# Substitutions in a nanobody against a GNAT family N-acetyltransferase

The target is a GNAT family N-acetyltransferase: MLTRPDPFALPGRRRPDPSPAAVAALVECRKAKAAADLAEPEVAEMPGEPAVTAAGGEVRFVVRPRSLDDWRRWTQALGVHDAQGRAIGGALVARFTYRGVRARLVGEGVPALLGEALARGAR

The starting nanobody, numbered sequentially rather than by an antibody scheme: DVQLVESGGGLVQPGGSLRLSCAASGFTSSIELMGWFRQAPGKEREFIGSIFIFNNITFYAVSEKGRFTISRDNSKNTLYLQMNSLRPEDTAVYYCAAIVSRGGPVYVKYWGQGTLVTVSS

The predicted pose of the binder on its target:
């Protein structure tokens, strides 16, 4: 079956130039990628097999702390404070700003670590 | 030693709001979190949420759906629990807790005396 031009197509149906908002979003993505690249070697030796990525103009620090002490070390190293932690898919997620870019710290297994602590505290 | 004293409990109508306070004294460097628990009649004590002392990051039980908010006033060493949209099933004794950890197992080491919240028409 041949693809043919739509005879009712309106003149000027070409791809539009990017909007100013789309250009700004690309700038934020580049800033996040640059920040993630700088962060990766700085955190490589920290506990929990860290992964640092950039997506959607945001830097993501994904870690698996083995203890609450590891979690504390991560929050100190990244300067995460006064954040509302959200439990998402077995992780505790906290948002912050890293090198002037939006960021999040994803602590996989942190809710489970707290649950174990609270169970012991019931004695 | 650490002492925790809850206040602000009372009788409130369904749909109402109440703010609980926990005054803390005698803090030691071993305290990692403070938290809120509750125990309804005939039930086991259940976790509501907690806050990390040194950076004020909060964490809530999965069952809590944004009706409760934990905050701290560092200058007064006071923990708060803001409860909104209260329901009769929220009737319980509410406890403040201090959780310790220094590289070993973590546990609630200090409990307050509790404050009663009754949600009823």
């Amino acid at each position: 079956m041949l693809t043919r031009p739509d005879p009712f197509a309106l003149p000027g149906r070409r791809r539009p130039d990017p909007s100013p908002a789309a250009v700004a979003a690309l700038v934020e993505c580049r800033k996040a990628k640059a920040a993630a690249d700088l962060a990766e070697p700085e955190v490589a030796e920290m506990p929990g097999e860290p992964a640092v990525t950039a997506a959607g103009g945001e830097v993501r620090f994904v870690v698996r702390p083995r203890s609450l002490d590891d979690w504390r070390r991560w929050t100190q190293a990244l300067g995460v404070h006064d954040a509302q932690g959200r439990a998402i898919g077995g992780a505790l997620v906290a948002r912050f700003t890293y090198r002037g870019v939006r960021a999040r710290l994803v602590g996989e297994g942190v809710p489970a670590l707290l649950g174990e602590a609270l169970a012991r505290g019931a004695r | 030693d650490v002492q925790l004293v809850e206040s602000g409990g009372g009788l409130v109508q369904p749909g109402g709001s109440l703010r609980l306070s926990c005054a803390a004294s005698g803090f030691t460097s071993s305290i990692e979190l403070m938290g809120w628990f509750r125990q309804a009649p005939g039930k086991e004590r259940e976790f509501i949420g907690s806050i990390f002392i040194f950076n004020n990051i909060t964490f809530y039980a999965v069952s809590e759906k944004g009706r409760f908010t934990i905050s701290r006033d560092n200058s007064k060493n006071t923990l708060y629990l803001q409860m909104n949209s209260l329901r009769p099933e929220d009737t319980a004794v509410y406890y403040c807790a201090a959780i310790v950890s220094r590289g070993g197992p973590v546990y609630v080491k200090y409990w307050g005396q509790g404050t009663l919240v009754t949600v009823s028409s």

All structures and outcomes here are computed predictions, not experimental measurements.

## 1. T58L/R102Q

In the nanobody's CDR2, Thr58 pairs its backbone with target Ala83 and Gly85, while Arg102 in CDR3 has no stable partner. Substituting both gives a predicted loss, so the starting design remains the current lead. The model cannot place this variant reliably, leaving no contacts to explain the result.

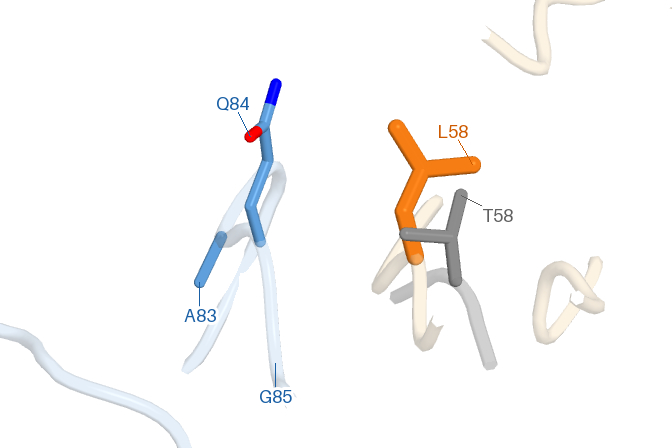
T58L beside target Ala83, Gln84 and Gly85, with the old side chain gray, the new one orange and target residues blue. Throughout, dashed lines are the polar contacts of just the one model drawn; the description keeps to bonds found in a majority of the models.

## 2. S101R/K109P

Neither Ser101 nor Lys109, both in CDR3, consistently touches the target. Predicted affinity increases, and this variant becomes the current lead.

The nanobody shifts its pose. Arg101 forms a salt bridge with target Asp69, despite the like charge of Arg72 nearby, and Pro109 rests against target Ala117, Leu118 and Gly121. Either the charge pairing or the fit of a compact ring against a nonpolar helix face could account for the gain.

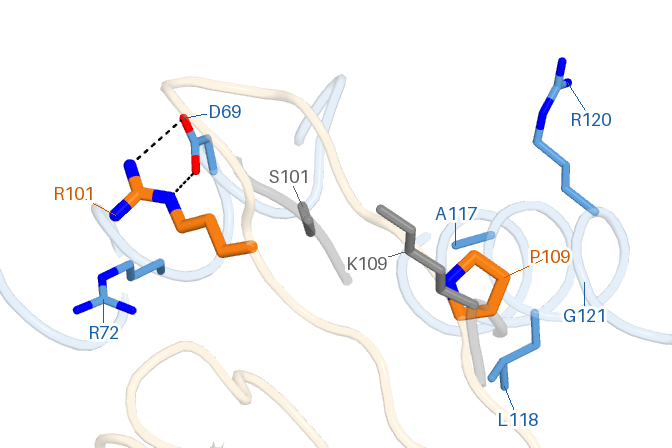
S101R/K109P near target Asp69, Arg72, Ala117, Leu118 and Gly121, with the old binder superimposed on the new pose.

## 3. Y107R/P109A

Tyr107 in CDR3 lies against target Leu68 and hydrogen-bonds to Asp69, while Pro109 covers target Ala117, Leu118 and Gly121. Predicted affinity is essentially unchanged, and the lead stays.

Arg107 keeps the Leu68 contact and forms a salt bridge with Asp69, whereas Ala109 reaches only Leu118. The new charge pair may offset the reduced packing.

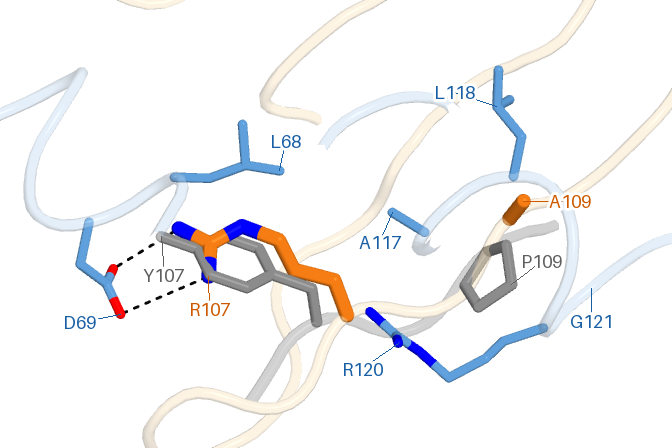
Y107R/P109A with target Leu68, Asp69, Ala117, Leu118, Arg120 and Gly121.

## 4. R101N/P109Q

Neutral amides replace Arg101, the partner of target Asp69, and Pro109, which meets the target helix around Leu118. The predicted loss is large, and the variant is dropped. No dependable pose emerges. Removing the charge and the ring together is a plausible cause, but their shares cannot be separated.

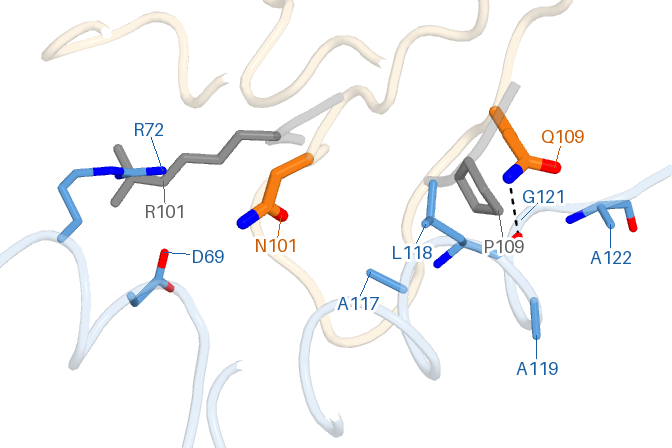
R101N/P109Q with target Asp69, Arg72 and the helix around Leu118.

## 5. N56H/Y107M

Asn56 in CDR2 hydrogen-bonds to target Asp82, and Tyr107 engages target Leu68 and Asp69. This pair is computed to be unfavorable and is not kept.

His56 preserves the bond to Asp82, but Met107 only grazes target Leu68 and Arg120. Suspicion falls on methionine, whose side chain has no hydrogen-bond donor for Asp69.

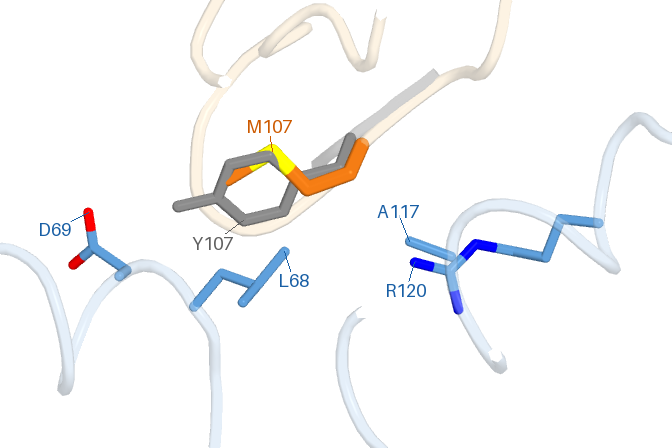
Y107M among target Leu68, Asp69, Ala117 and Arg120.

## 6. E32D/Y107K

Glu32 in CDR1 forms a salt bridge with target Arg72, and Tyr107 contacts target Leu68 and Asp69. Predicted affinity decreases, so the lead stands.

Asp32 still pairs with Arg72 but sits close to the negative Asp69. Lys107 bridges to Asp69 without touching Leu68, and the binder's Arg101 loses its own bridge. The lysine seems to replace an existing charge pair rather than add one.

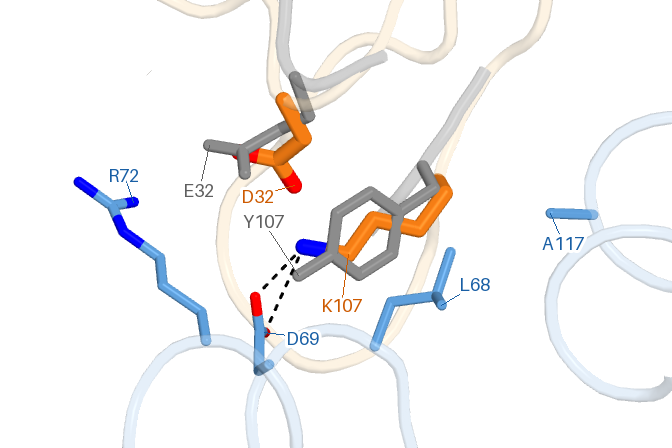
E32D/Y107K with target Leu68, Asp69, Arg72 and Ala117.

## 7. N55I/P105A

Asn55 in CDR2 hydrogen-bonds to target Thr75, leans on His81 and pairs with the backbone of Asp82. Pro105 in CDR3 just brushes target Asp69. By the model, the variant is less likely to bind, and it is set aside.

Ile55 keeps the backbone pairing but meets Thr75 without a hydrogen bond, and Ala105 lies against Asp69. A bulky nonpolar side chain at 55 may suit these polar neighbors poorly.

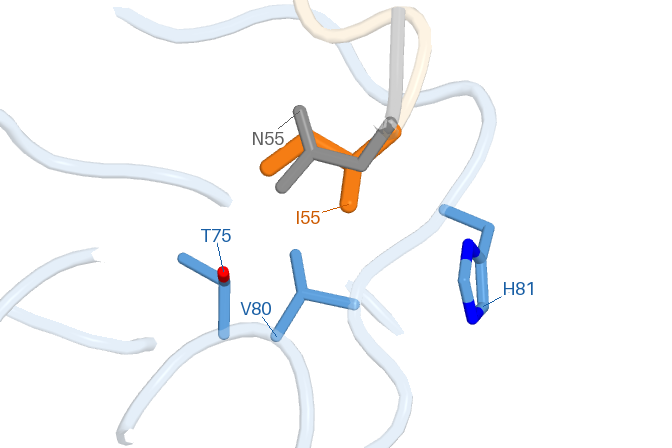
N55I beside target Thr75, Val80 and His81.

## 8. F59W/R101G

Phe59 in CDR2 sits on target strand residues Gly85, Arg86 and Leu92, while Arg101 pairs with target Asp69. The substitutions are predicted to destabilize the complex greatly, and neither is kept.

Trp59 reaches further, to target Ala87, Pro111 and Leu114, but Gly101 makes no lasting contact. The missing salt bridge and a looser CDR3 are likely causes, though the bulkier tryptophan could also contribute.

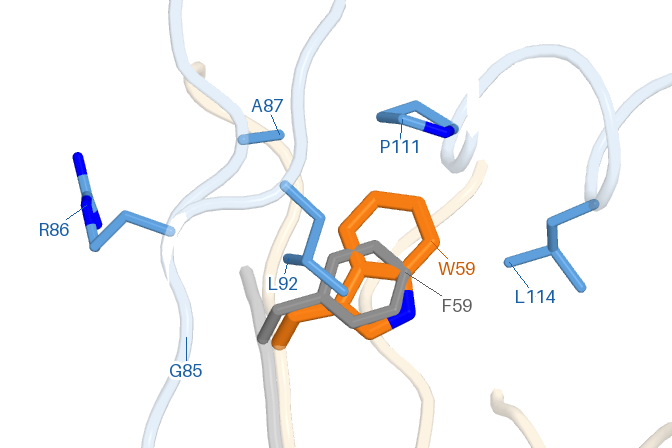
F59W with target Gly85, Arg86, Ala87, Leu92, Pro111 and Leu114.

## 9. N55G/I99L

Asn55 contacts target Thr75, His81 and Asp82, and Ile99 in CDR3 touches target Leu118. The result is a predicted gain, and both substitutions enter the current lead.

Gly55 gives up the side-chain contacts but keeps its backbone bond to Asp82, and the binder's Asn56 now joins that backbone pairing. Leu99 reaches target Ala117 as well as Leu118. Glycine may let the turn settle more comfortably, or leucine may fit the helix better.

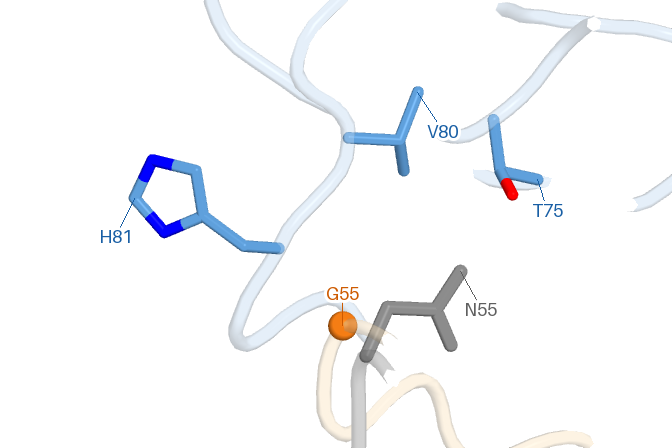
N55G beside target Thr75, Val80 and His81.

## 10. G55N/R101S

Gly55, backbone-bonded to target Asp82, and Arg101, paired with target Asp69, revert to their starting residues. This is computed to be unfavorable, and the lead is unchanged.

Asn55 recovers target Thr75 and His81, but the binder's Asn56 loses its backbone bond to Asp82, and Ser101 finds no steady partner. The recovered contacts apparently do not repay those lost.

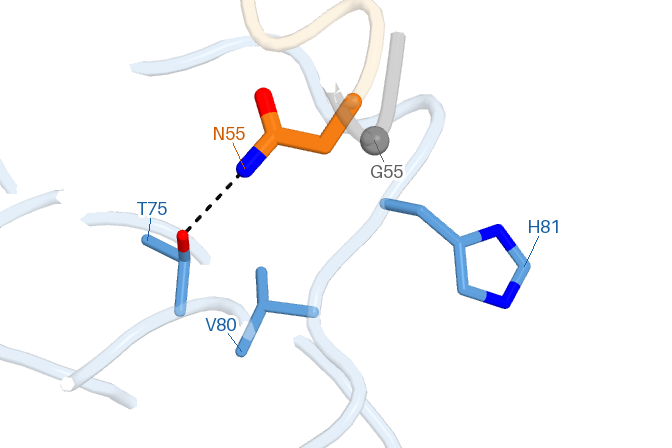
G55N beside target Thr75, Val80 and His81.

## 11. L33W/P105G

Leu33 in CDR1 touches target Leu114, while Pro105 only skims target Asp69. The pair is predicted to stabilize the complex, and the variant becomes the current lead.

Trp33 spans target Leu114 and Leu118, and the binder's Thr58 adds a hydrogen bond to the backbone of target Ala83. Gly105 still hardly meets Asp69. Wider coverage of the leucines by the indole is the simplest explanation, although added loop flexibility may help.

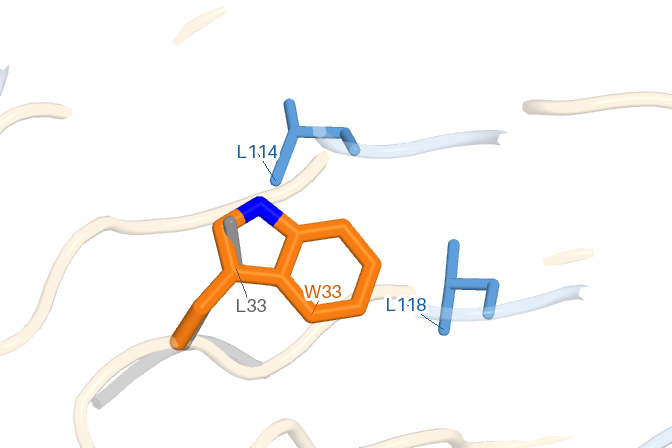
L33W with target Leu114 and Leu118.

## 12. T58P/P109K

Thr58 pairs with the target backbone at Ala83 and Gly85, and Pro109 nestles against target Ala117, Leu118, Arg120 and Gly121. Predicted affinity decreases sharply, and the variant is discarded.

The pose is too uncertain to read. On chemical grounds, Pro58 lacks the amide hydrogen used in strand pairing, and Lys109 would bring a positive charge to a largely nonpolar patch beside target Arg120.

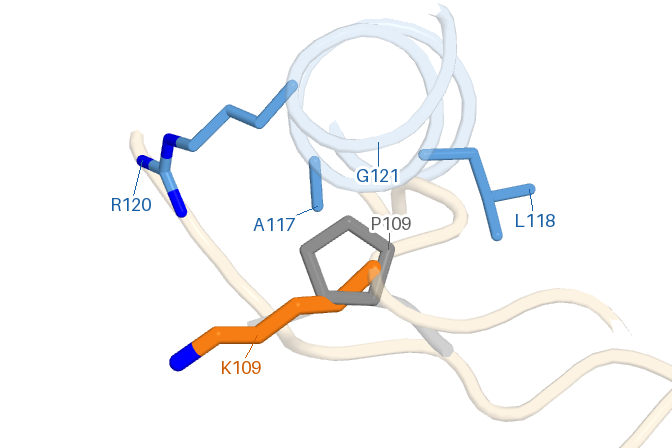
P109K near target Ala117, Leu118, Arg120 and Gly121, with the variant superimposed on the lead's pose.

## 13. E32K/F59Y

Glu32 pairs with target Arg72, and Phe59 lies over target Gly85, Arg86 and Leu92. By the model, the variant is about as likely to bind as the lead, which is retained.

Lys32 has no stable contact, while Tyr59 touches target Arg86, Ala87, Leu92 and Leu114. Either the Glu32 salt bridge matters little or the rearranged packing compensates for it.

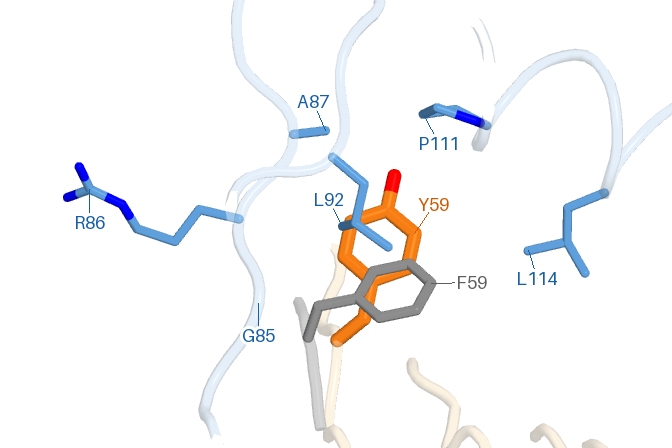
F59Y with target Gly85, Arg86, Ala87, Leu92, Pro111 and Leu114.

## 14. G105P/P109K

Gly105 makes only glancing contact with target Asp69, whereas Pro109 sits on the target helix from Ala117 to Gly121. The pair is computed to be strongly unfavorable and is not carried forward.

The model finds no reliable placement. Earlier leads tolerate Pro105, so losing Pro109 is the likelier cause. The starting design does dock with Lys109, however, so the effect probably depends on the surrounding sequence.

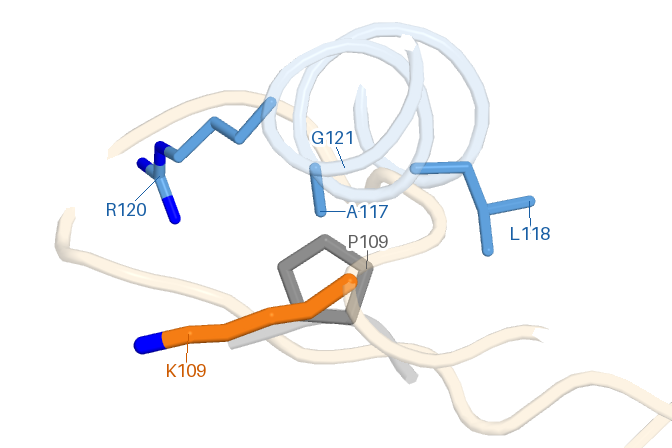
P109K near target Ala117, Leu118, Arg120 and Gly121, with the variant overlaid on the lead's pose.

## 15. W33I/F52L

Trp33 covers target Leu114 and Leu118, and Phe52 in CDR2 contacts target Trp71, Leu92 and Leu114. Exchanging both rings for aliphatic side chains brings a predicted loss, and the lead holds.

Ile33 retains only Leu114, and Leu52 only Trp71. The smaller side chains probably leave this hydrophobic surface underfilled.

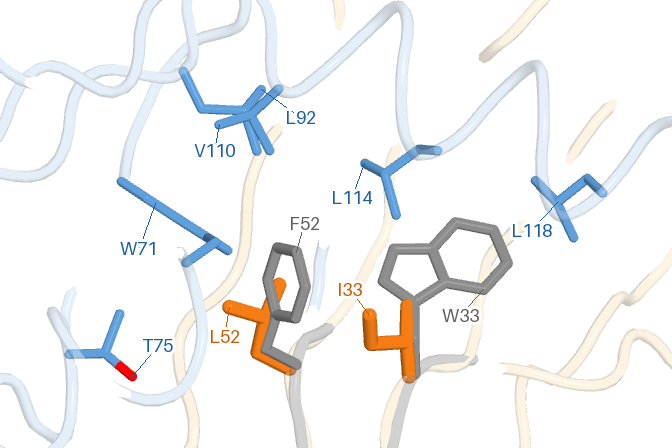
W33I/F52L with target Trp71, Thr75, Leu92, Val110, Leu114 and Leu118.

## 16. I57Y/Y107F

Ile57 in CDR2 fits among target Thr75, Val80 and Ala83, and Tyr107 hydrogen-bonds to target Asp69. The substitutions are predicted to destabilize the complex and are dropped.

Tyr57 leaves Thr75 and Val80 for target Gln84 and Ala94. Phe107 touches target Leu68 and Asp69 but lacks the hydroxyl to bond with the carboxylate. Either change could be responsible.

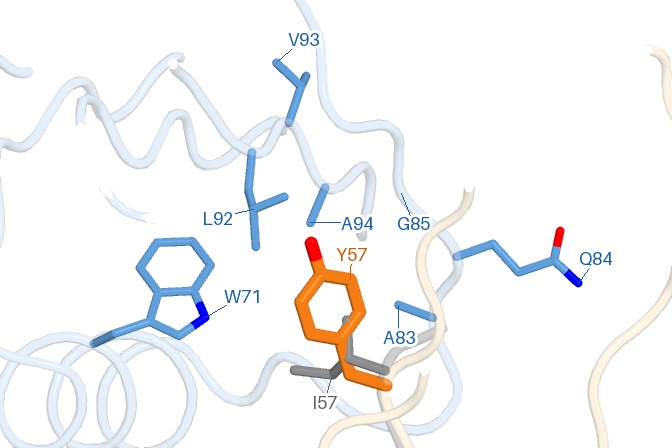
I57Y near target Trp71, Ala83, Gln84, Gly85, Leu92 and Ala94.

## 17. F54Y/G55A

Phe54 in CDR2 rests on target Arg72 and Gln76, and Gly55 pairs with the backbone of target Asp82. The change is computed to be roughly neutral, so the lead stays.

Tyr54 keeps only Arg72, Ala55 preserves the backbone bond, and the binder's Trp33 and Phe52 change some of their partners. The turn appears to have room for these small additions.

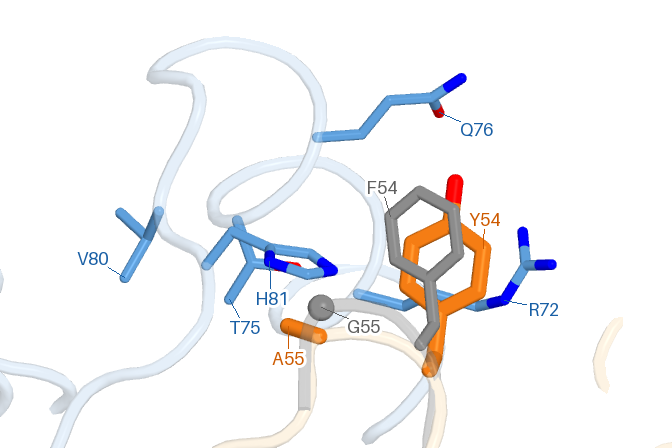
F54Y/G55A with target Arg72, Thr75, Gln76, Val80 and His81.

## The final design and what the target favors

The best design is variant 11, which carries L33W/N55G/I99L/S101R/P105G/K109P and shows a large predicted gain over the start, with a confidently modelled interface.

Its sequence is: DVQLVESGGGLVQPGGSLRLSCAASGFTSSIEWMGWFRQAPGKEREFIGSIFIFGNITFYAVSEKGRFTISRDNSKNTLYLQMNSLRPEDTAVYYCAALVRRGGGVYVPYWGQGTLVTVSS

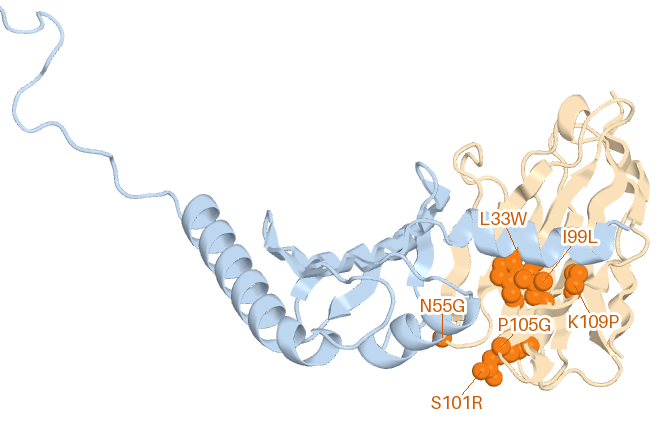
The final complex, with the target pale blue, the binder pale orange and side chains that differ from the start as orange spheres.

Because the substitutions come in pairs, preferences at single positions are inferences. The predictions favor broad nonpolar coverage of the target helix bearing Leu114, Ala117 and Leu118. The binder supplies this with aromatic rings at 33 and 52, leucine at 99 and compact proline at 109, supported by framework Phe37 and Trp111.

They also favor backbone pairing between CDR2 and the target from Asp82 to Gly85, with a small residue at binder position 55, isoleucine at 57 and threonine at 58. Target Asp69 is best served by arginine at 101 and by a residue at 107 that both engages the carboxylate and covers target Leu68, as tyrosine and arginine do. Tyrosine appears tolerated in place of phenylalanine at 54 and 59.

In the binder, the predictions argue against removing Arg101, placing lysine or glutamine at 109, shrinking the rings at 33 and 52 together, or putting leucine or proline at 58.